Client: The target is the WIF domain of human tyrosine-protein kinase RYK: LYLSEDEVRRLIGLDAELYYVRNDLISHYALSFSLLVPSETNFLHFTWHAKSKVEYKLGFQVDNVLAMDMPQVNISVQGEVPRTLSVFRVELSCTGKVDSEVMILMQLNLTVNSSKNFTVLNFKRRKMC

The starting antibody Fv is: VH: EVQLVESGGGLVQPGGSLKLSCAASGFTFSDYSMNWVRQAPGKGLEWVARIQNKDLNYDTYYADSVKDRFTISRDDSKNTAYLQMNNLKTEDTAVYYCARLPLIYWENEEYWGQGTLVTVSS VL: QTVVTQEPSLTVSPGGTVTLTCGSSTGAEDDWYYTNWVQQKPGQAPRGLIGSTKNRLSGTPARFSGSLLGGKAALTLSGVQPEDEAEYYCLLLGFNGAVFGGGTKLTVL

Predicted complex (target, then binder):
């Protein structure tokens, strides 16, 4: 699970990929970032795949529903992580009712090989609305 | 068996202070946010405060009615949440509950304590 | 400042169907994605019924269902039992806080 070089350049101005999970290792340092999303940026793109059966659940929380609509994705909110490298899109739409910085929490619940144990990854963003 | 047990309620004069405790057992306390909810006698429920878990940097949030007077905290090593209440007013008189509230669609459980009574009167 | 409005009281016959509603001052459908429903009987602590608008919590009887209805969150009881007589609160949960509705007193006659 990572942000492509184009996405990282668009959001933070660096020519690099940003990995949250690589070779089955979680980067808690990368997850600690609260990335800024400019007002003109309405979509985030995440690149992912799994080498084995990984089931996911995706959910969102926001701190100001007056300023921003609930984030939407172009994939099912639950299913299996693709076995081939794939991109999913998160839509972040301001309501236009108030101007505010909105904290967005995206939560990704992962279950490996149908285990009863799961891991939750928390992704923080600050959307300018 | 999940349990939440509030303590520290009592009688206090206006302007006084009180510290409530919520002892948790039967679940991994450090994985969950915790909330305080109060109910004045004969009235409805009012959310008071939330503290996030470690992964969310222990961020705190308060109802406007208690902001700057109340402080929520937690000690994960003791499985305990706290509510420090300062500059108490008669309108703070209520039963105070701690609660683990489900925040996302895959959370299927909600737990409440029995409550502790705080009475603020002269 | 969000205000959450519920019917103050409703009456239903045993075996009947009743729908409780939860409206916010904004009226936006987005307010409802995090609506929880809580039951409280006299002299008891609250008990959770529904999370995330539609999700029946563990131990919630199947006669309780959550939904969206015309810009409001809704709790529907189908086949109401005498023990369902209680006060019902909706709760709008956000990342940074929560707001309870005023509560609906359900009378089963």
């Amino acid at each position: 699970l990572y942000l492509s070089e184009d996405e990282v350049r668009r959001l933070i101005g660096l020519d690099a990929e940003l990995y949250y999970v690589r070779n089955d290792l979680i980067s808690h340092y990368a997850l600690s970032f609260s990335l800024l999303v400019p007002s003109e940026t309405n979509f985030l793109h995440f690149t992912w795949h799994a080498k084995s059966k990984v089931e996911y659940k995706l959910g969102f929380q926001v701190d100001n529903v007056l300023a921003m609509d609930m984030p939407q994705v172009n994939i099912s909110v639950q299913g299996e992580v693709p076995r081939t490298l794939s991109v999913f899109r998160v839509e972040l739409s301001c309501t236009g009712k108030v101007d505010s910085e909105v904290m967005i929490l995206m939560q990704l619940n992962l279950t490996v090989n149908s285990s009863k144990n799961f891991t939750v990854l928390n992704f923080k963003r600050r959307k300018m609305c | 068996e999940v349990q939440l047990v509030e303590s520290g309620g009592g009688l206090v004069q206006p302007g006084g202070s009180l510290k409530l405790s919520c002892a948790a057992s039967g679940f991994t306390f450090s994985d969950y946010s915790m909330n305080w909810v109060r109910q004045a006698p004969g009235k409805g429920l009012e959310w008071v405060a939330r503290i996030q878990n470690k992964d969310l940097n222990y961020d705190t949030y308060y109802a406007d009615s208690v902001k700057d007077r109340f402080t929520i905290s937690r000690d994960d090593s003791k499985n305990t949440a706290y509510l420090q209440m300062n500059n108490l007013k008669t309108e703070d008189t209520a039963v105070y509950y701690c609660a683990r509230l489900p925040l996302i669609y895959w959370e299927n459980e909600e737990y409440w304590g029995q409550g502790t009574l705080v009475t603020v009167s002269s | 400042q969000t205000v959450v409005t519920q019917e103050p009281s409703l009456t239903v016959s045993p075996g009947g169907t009743v729908t409780l509603t939860c409206g916010s001052s904004t009226g936006a459908e987005d307010d409802w994605y995090y609506t929880n429903w809580v039951q409280q009987k006299p002299g008891q602590a609250p008990r959770g019924l529904i999370g995330s608008t539609k999700n029946r919590l563990s131990g919630t009887p199947a006669r309780f269902s959550g939904s969206l209805l015309g810009g409001k969150a809704a709790l529907t009881l189908s086949g109401v039992q005498p023990e369902d007589e209680a006060e019902y609160y909706c709760l709008l949960l956000g990342f940074n806080g929560a707001v309870f509705g005023g509560g609906t007193k359900l009378t089963v006659l």

Consultant: All structures and binding outcomes here are computed, not measured.

Client: Numbering each chain sequentially, do light D30Y and N96R tighten or loosen binding?

Consultant: They loosen it, by the look of the prediction. Light Tyr30 reaches target Val65, but light Arg96 loses the hydrogen bond that asparagine makes to the backbone of target Asp63. That loss may matter, though the changes can't be judged separately.

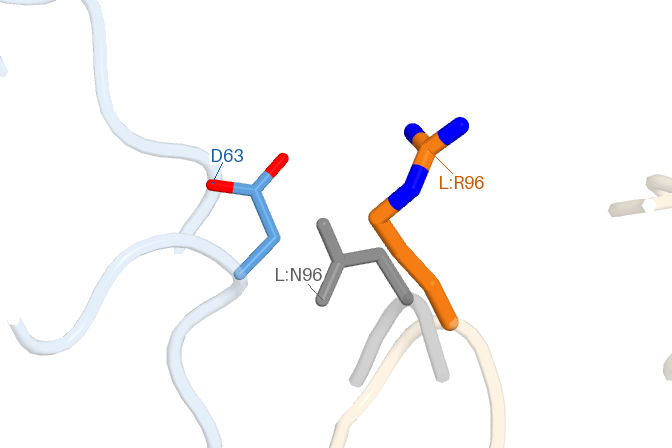
Light N96R beside target Asp63, with the old side chain gray, the new one orange and the target blue. These views use one predicted model apiece and draw its polar contacts as dashes; the text counts only contacts that most of the models share.

Client: Would heavy I104F with W106F compromise the hold on the target?

Consultant: Unlikely; the predicted hold stays about the same, so the parent sequence stands. Heavy Ile104 touches only target Gly59, while phenylalanine adds Phe60, Gln61 and Gln107. The smaller ring at heavy 106 gives up target Leu58 and Gly59, so gains and losses may cancel.

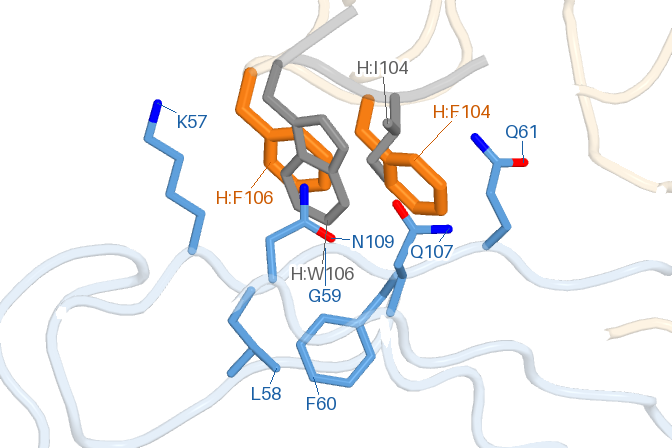
Heavy I104F and W106F with target Lys57 through Gln61, Gln107 and Asn109.

Client: Describe the binding consequence of heavy Y105F with W106Y.

Consultant: Decline, predicted to be steep. In the parent sequence, heavy Tyr105 hydrogen-bonds to the target backbone at Leu58 and Val77, and heavy Trp106 lies across neighboring strands. The variant removes the former's hydroxyl and shrinks the latter's ring, and it can't be placed reliably.

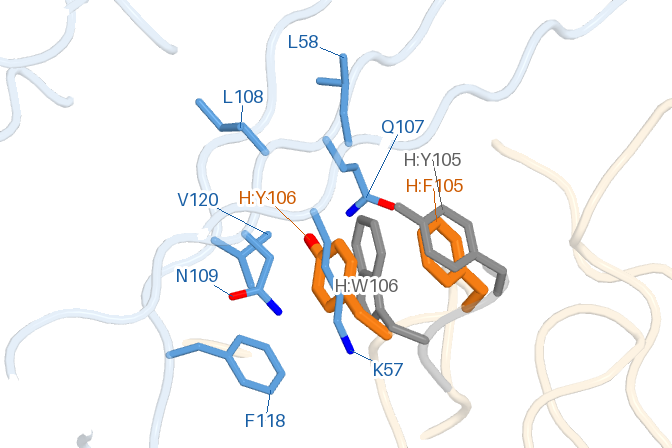
Heavy Y105F and W106Y near target Lys57, Leu58, Gln107 and Asn109.

Client: Is binding impaired by heavy W106F alone?

Consultant: Yes, severely, in the prediction. Tryptophan covers target Lys57, Leu58, Gly59, Gln107 and Asn109, whereas the variant has no dependable binding position. The broad indole ring seems necessary in this parent sequence.

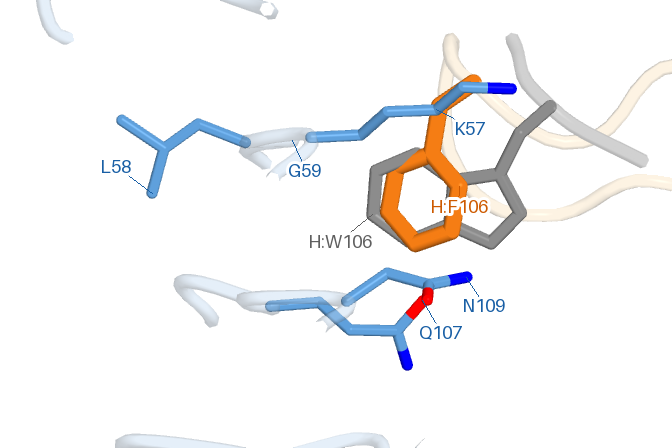
Heavy W106F with target Lys57, Leu58, Gly59, Gln107 and Asn109.

Client: Will light Y33W let the binder engage the target more strongly?

Consultant: No, about as strongly, as modelled, so tyrosine stays. Tryptophan keeps target Met70 and adds Phe60, but light Asp31 comes near target Asp69. Repulsion between those negative charges could offset the extra hydrophobic contact.

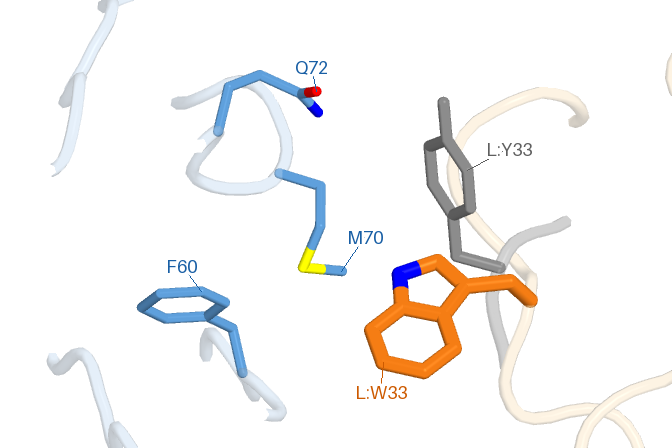
Light Y33W with target Phe60, Met70 and Gln72.

Client: Does binding survive heavy Y105Q intact?

Consultant: No, predicted binding weakens sharply, and no convincing complex emerges. Tyrosine rests against target Lys57 and Leu58 while hydrogen-bonding to the backbone. Glutamine can form hydrogen bonds too, but probably lacks the reach and rigid, flat surface for this site.

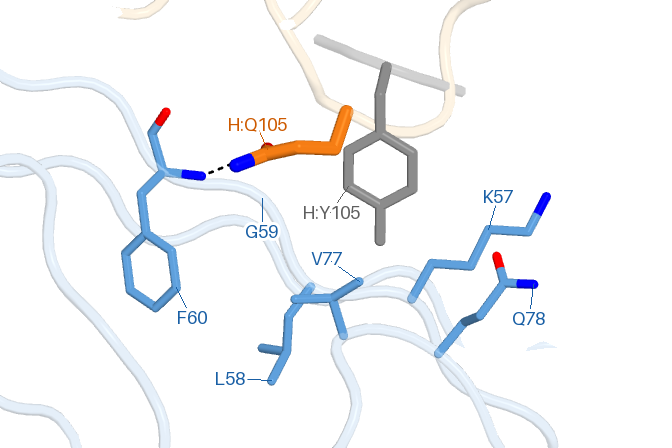
Heavy Y105Q with target Lys57 through Phe60, Val77 and Gln78.

Client: With light F95Q, is binding tightened or loosened?

Consultant: Greatly loosened, going by the prediction. Light Phe95 sits against target Gln61, Val62, Asp63, Met103 and Leu105, and without it the binder's placement is uncertain. A polar amide is presumably a poor partner for that partly hydrophobic patch.

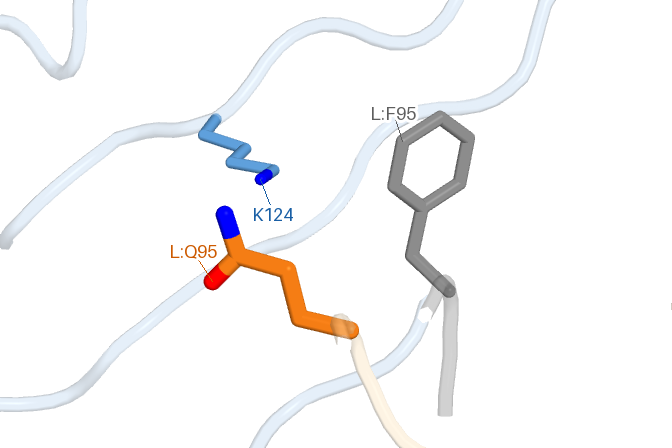
Light F95Q with target Lys124, the old binder overlaid on the new pose.

Client: Would heavy I104V likely compromise the hold?

Consultant: Yes, the computed hold is weaker. Isoleucine rests on target Gly59, while valine, a carbon shorter, only grazes Gln61 and Gln107. Glycine has no side chain, so the binder may need more bulk to reach the strand there.

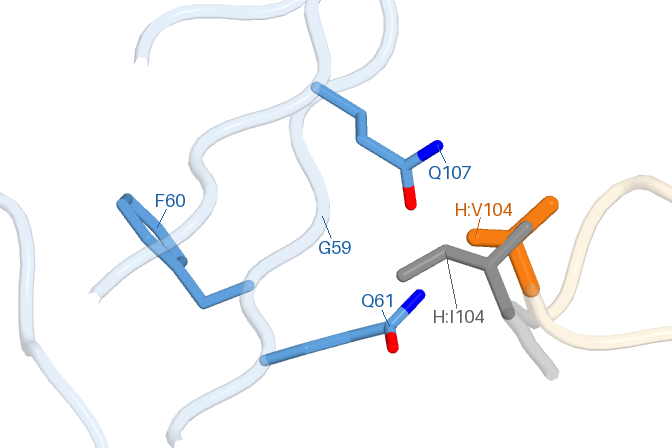
Heavy I104V with target Gly59, Phe60, Gln61 and Gln107.

Client: What does light G94W mean for binding?

Consultant: Improvement, though the predicted gain is slight. Glycine makes no lasting contact, whereas tryptophan brushes target Gln61, Val62 and Val65. Such faint contacts explain little, but replacing a flexible glycine might also steady light CDR3. The parent sequence now carries G94W.

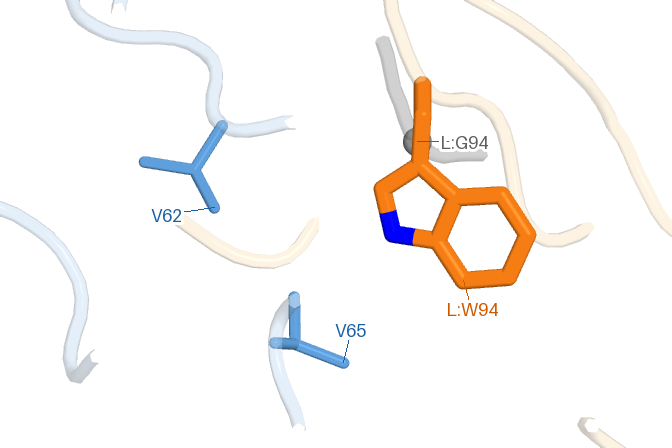
Light G94W with target Val62 and Val65.

Client: Is binding impaired by heavy W106F with light W94L?

Consultant: Yes, it's predicted to be badly impaired, with no trustworthy arrangement on the target. Light Trp94 has only glancing contacts to lose, while heavy Trp106 spans the target strands. The earlier result for W106F alone makes it the likelier cause.

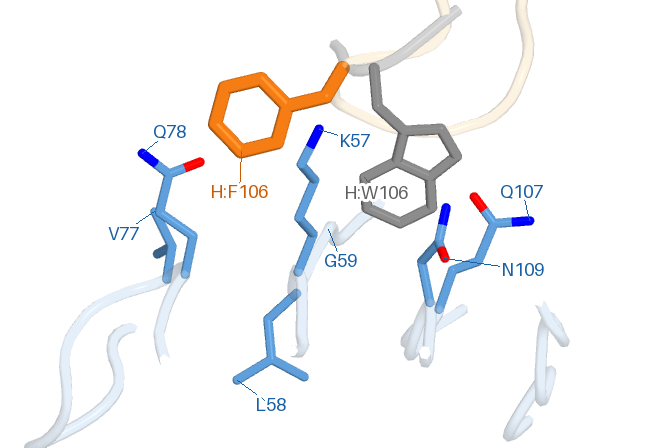
Heavy W106F with target Lys57 through Gly59, Val77, Gln78, Gln107 and Asn109.

Client: Will light D30M make the binder engage more strongly?

Consultant: No, the expected strength is about the same, and the change isn't kept. Neither aspartate nor methionine stays in contact with the target here, which may be why removing the charge matters little.

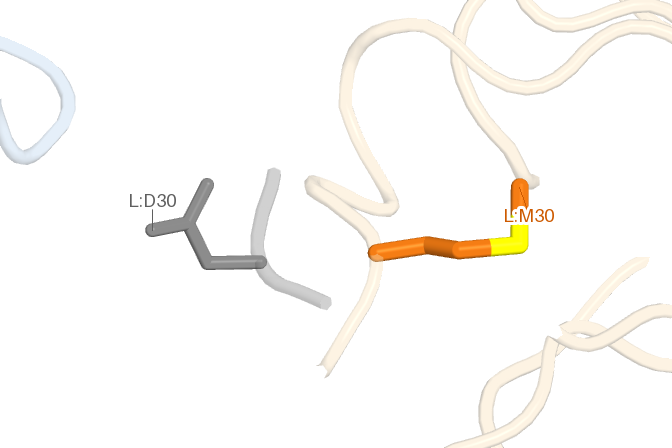
Light D30M, the old binder overlaid on the new pose, with no target residue near enough to draw.

Client: Does binding survive heavy I104F intact?

Consultant: Yes, intact but no better, as computed. The ring extends from target Gly59 to Phe60, Gln61 and Gln107. However, heavy Tyr105 stops leaning on target Leu58 and light Phe95 leaves target Met103, perhaps cancelling the benefit. The parent sequence keeps isoleucine.

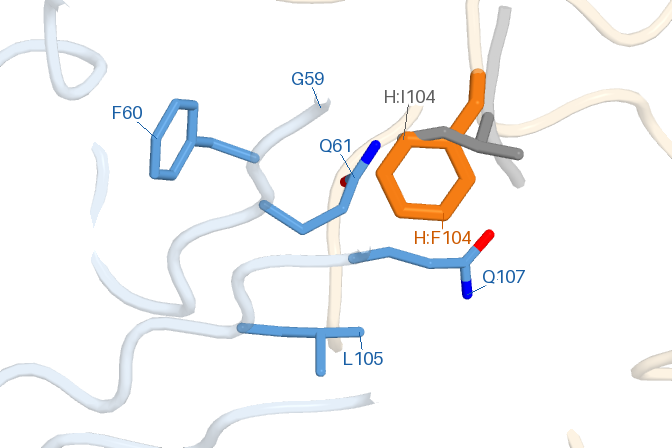
Heavy I104F with target Gly59 through Gln61, Leu105 and Gln107.

Client: With light F95K, is binding tightened or loosened?

Consultant: Much loosened in the prediction, which finds no settled fit. A flexible, charged side chain replaces the ring beside target Met103 and Leu105. As with glutamine, this suggests that the patch wants a hydrophobic partner.

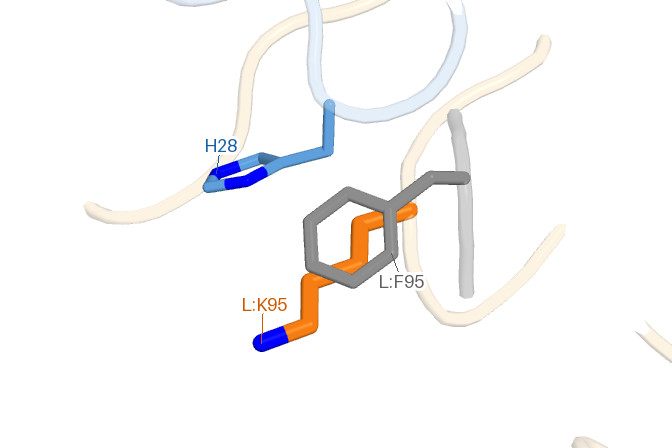
Light F95K with target His28, the old binder overlaid on the new pose.

Client: Would light D30M with W94L compromise the hold?

Consultant: Unlikely; the modelled hold hardly differs, and neither change is kept. Light Met30 has no stable contact, and light Leu94 skims the same target residues as tryptophan. Elsewhere there is an apparent trade: heavy Tyr105 loses its hydrogen bonds to the target backbone, while heavy Leu103 gains a backbone hydrogen bond to target Gln61.

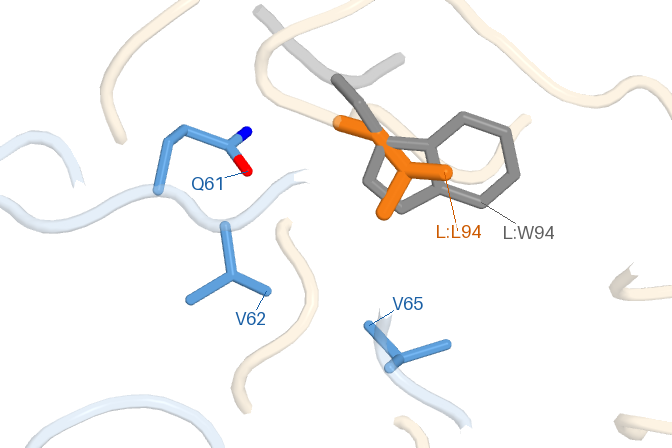
Light W94L with target Gln61, Val62 and Val65.

Client: Give me a verdict on the effect of heavy I104F with light W94L.

Consultant: Improvement, by a small predicted margin, and both join the parent sequence. Heavy Phe104 again spreads over target Gly59, Phe60, Gln61 and Gln107, while light Leu94 makes only faint contact. This time light Phe95 keeps target Met103. Neither change helps in the earlier variants, so the gain seems to depend on the pairing.

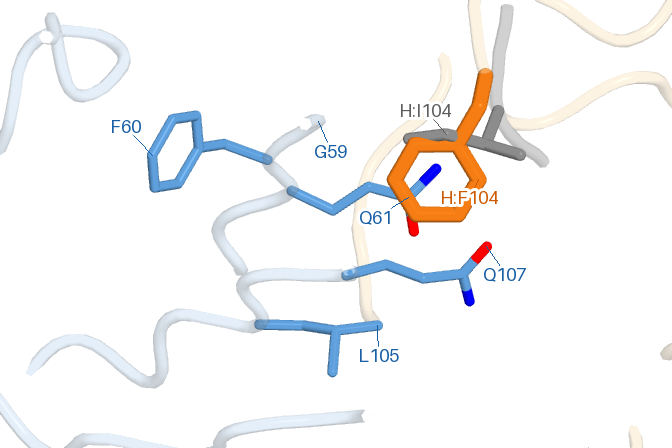
Heavy I104F with target Gly59 through Gln61, Leu105 and Gln107.

Client: Is binding impaired by heavy W106F in this parent sequence?

Consultant: Not at all; predicted binding is enhanced, and the change is kept. Phenylalanine retains target Lys57, Gln107 and Asn109 but releases Leu58 and Gly59. Meanwhile light Asp31 and Tyr34 gain target Val65 and Val62 respectively, and light Leu93 adds a backbone hydrogen bond to target Gln61.

The earlier variant with heavy W106F and light W94L fares very poorly, yet differs from this one only in having heavy Ile104. Heavy Phe104 therefore appears to permit the smaller ring, perhaps by covering the same strands.

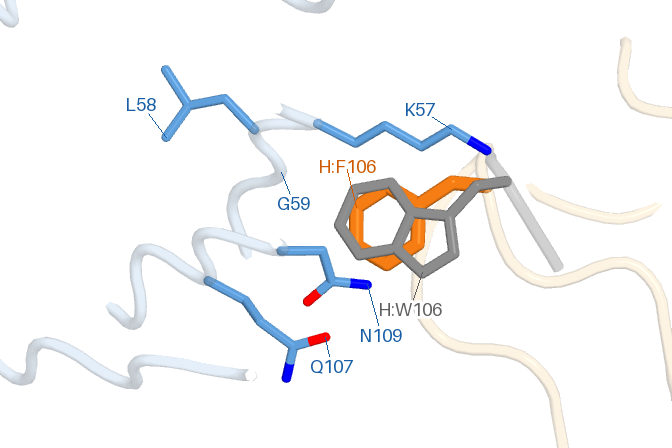
Heavy W106F with target Lys57, Leu58, Gly59, Gln107 and Asn109.

Client: Will light Y34L let the binder engage more strongly?

Consultant: No, less strongly, according to the prediction. Tyrosine lies against target Gln61, Val62 and Val65, whereas leucine meets Met70 instead, and the hydrogen bond from light Leu93 to target Gln61 disappears. New contacts elsewhere in light CDR1 apparently don't compensate, so tyrosine stays.

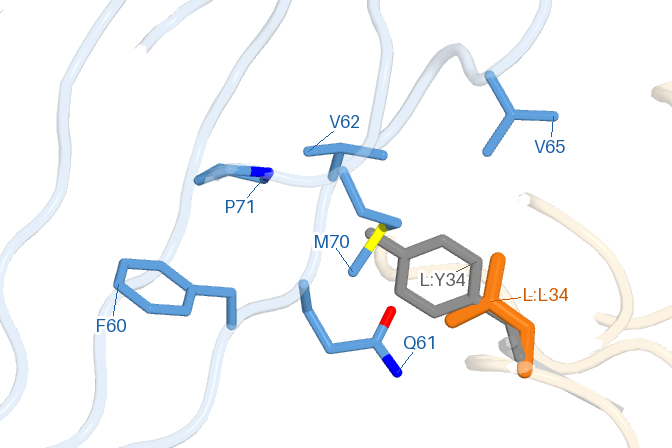
Light Y34L with target Phe60 through Val62, Val65, Met70 and Pro71.

Client: Does binding survive heavy F104W with light N96R intact?

Consultant: No, it's predicted to weaken greatly. Heavy Trp104 touches the same target residues as phenylalanine. Light Arg96 gains a salt bridge to target Asp63, but heavy Asp59 loses its own to target Lys124, and light Asp31 and Tyr34 lose some contact. These exchanges don't clearly explain so large a drop, and neither change can be blamed alone.

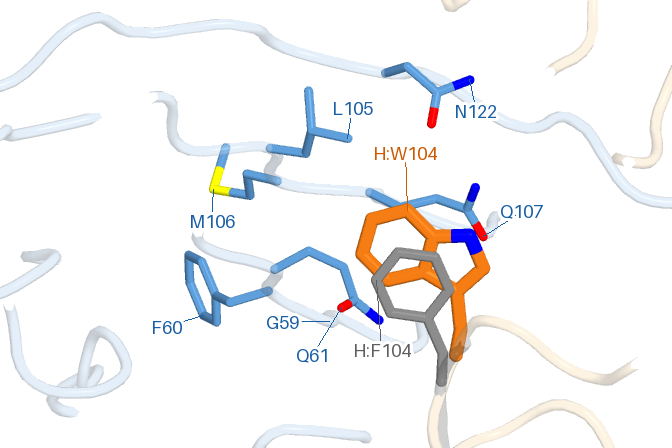
Heavy F104W with target Gly59 through Gln61, Leu105 through Gln107, and Asn122.

Client: Which variant comes out best overall?

Consultant: The one with heavy I104F and W106F and light G94L relative to the start. Its predicted binding is far better than the starting design's, with moderate confidence in the modelled interface.

Its sequence is: VH: EVQLVESGGGLVQPGGSLKLSCAASGFTFSDYSMNWVRQAPGKGLEWVARIQNKDLNYDTYYADSVKDRFTISRDDSKNTAYLQMNNLKTEDTAVYYCARLPLFYFENEEYWGQGTLVTVSS VL: QTVVTQEPSLTVSPGGTVTLTCGSSTGAEDDWYYTNWVQQKPGQAPRGLIGSTKNRLSGTPARFSGSLLGGKAALTLSGVQPEDEAEYYCLLLLFNGAVFGGGTKLTVL

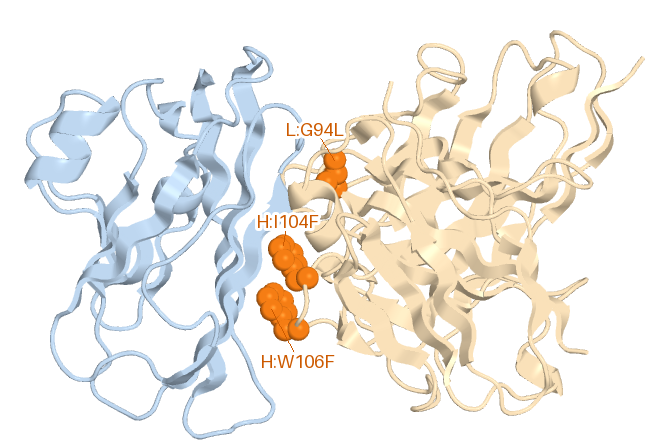
The whole final complex, target pale blue and binder pale orange, with heavy I104F and W106F and light G94L as orange spheres.

Client: What does this target want from a binder?

Consultant: The predictions favor aromatic side chains laid across its exposed strands. In heavy CDR3, Phe104 covers target Gly59 through Gln61, Leu105 and Gln107. Heavy Tyr105 offers a ring and a hydrogen bond to the backbone of target Val77, and heavy Phe106 meets target Lys57, Gln107 and Asn109. Heavy 104 and 106 are best chosen together, since isoleucine at 104 calls for tryptophan at 106, while phenylalanine allows a second phenylalanine.

On the light chain, they favor Phe95 against target Val62, Met103 and Leu105, Tyr34 beside target Gln61 and Val62, and, in this combination, Leu94 by target Val65. Heavy Leu56 and Asp59 add hydrophobic contact and a salt bridge around target Lys124, though no variant tests them.

They argue against polar or charged residues at light 95, glutamine at heavy 105, valine at heavy 104 and leucine at light 34. Light Arg96 and heavy Trp104 are also suspect, though each appears only alongside another change. Extra contacts alone, even a new salt bridge, don't ensure better predicted binding.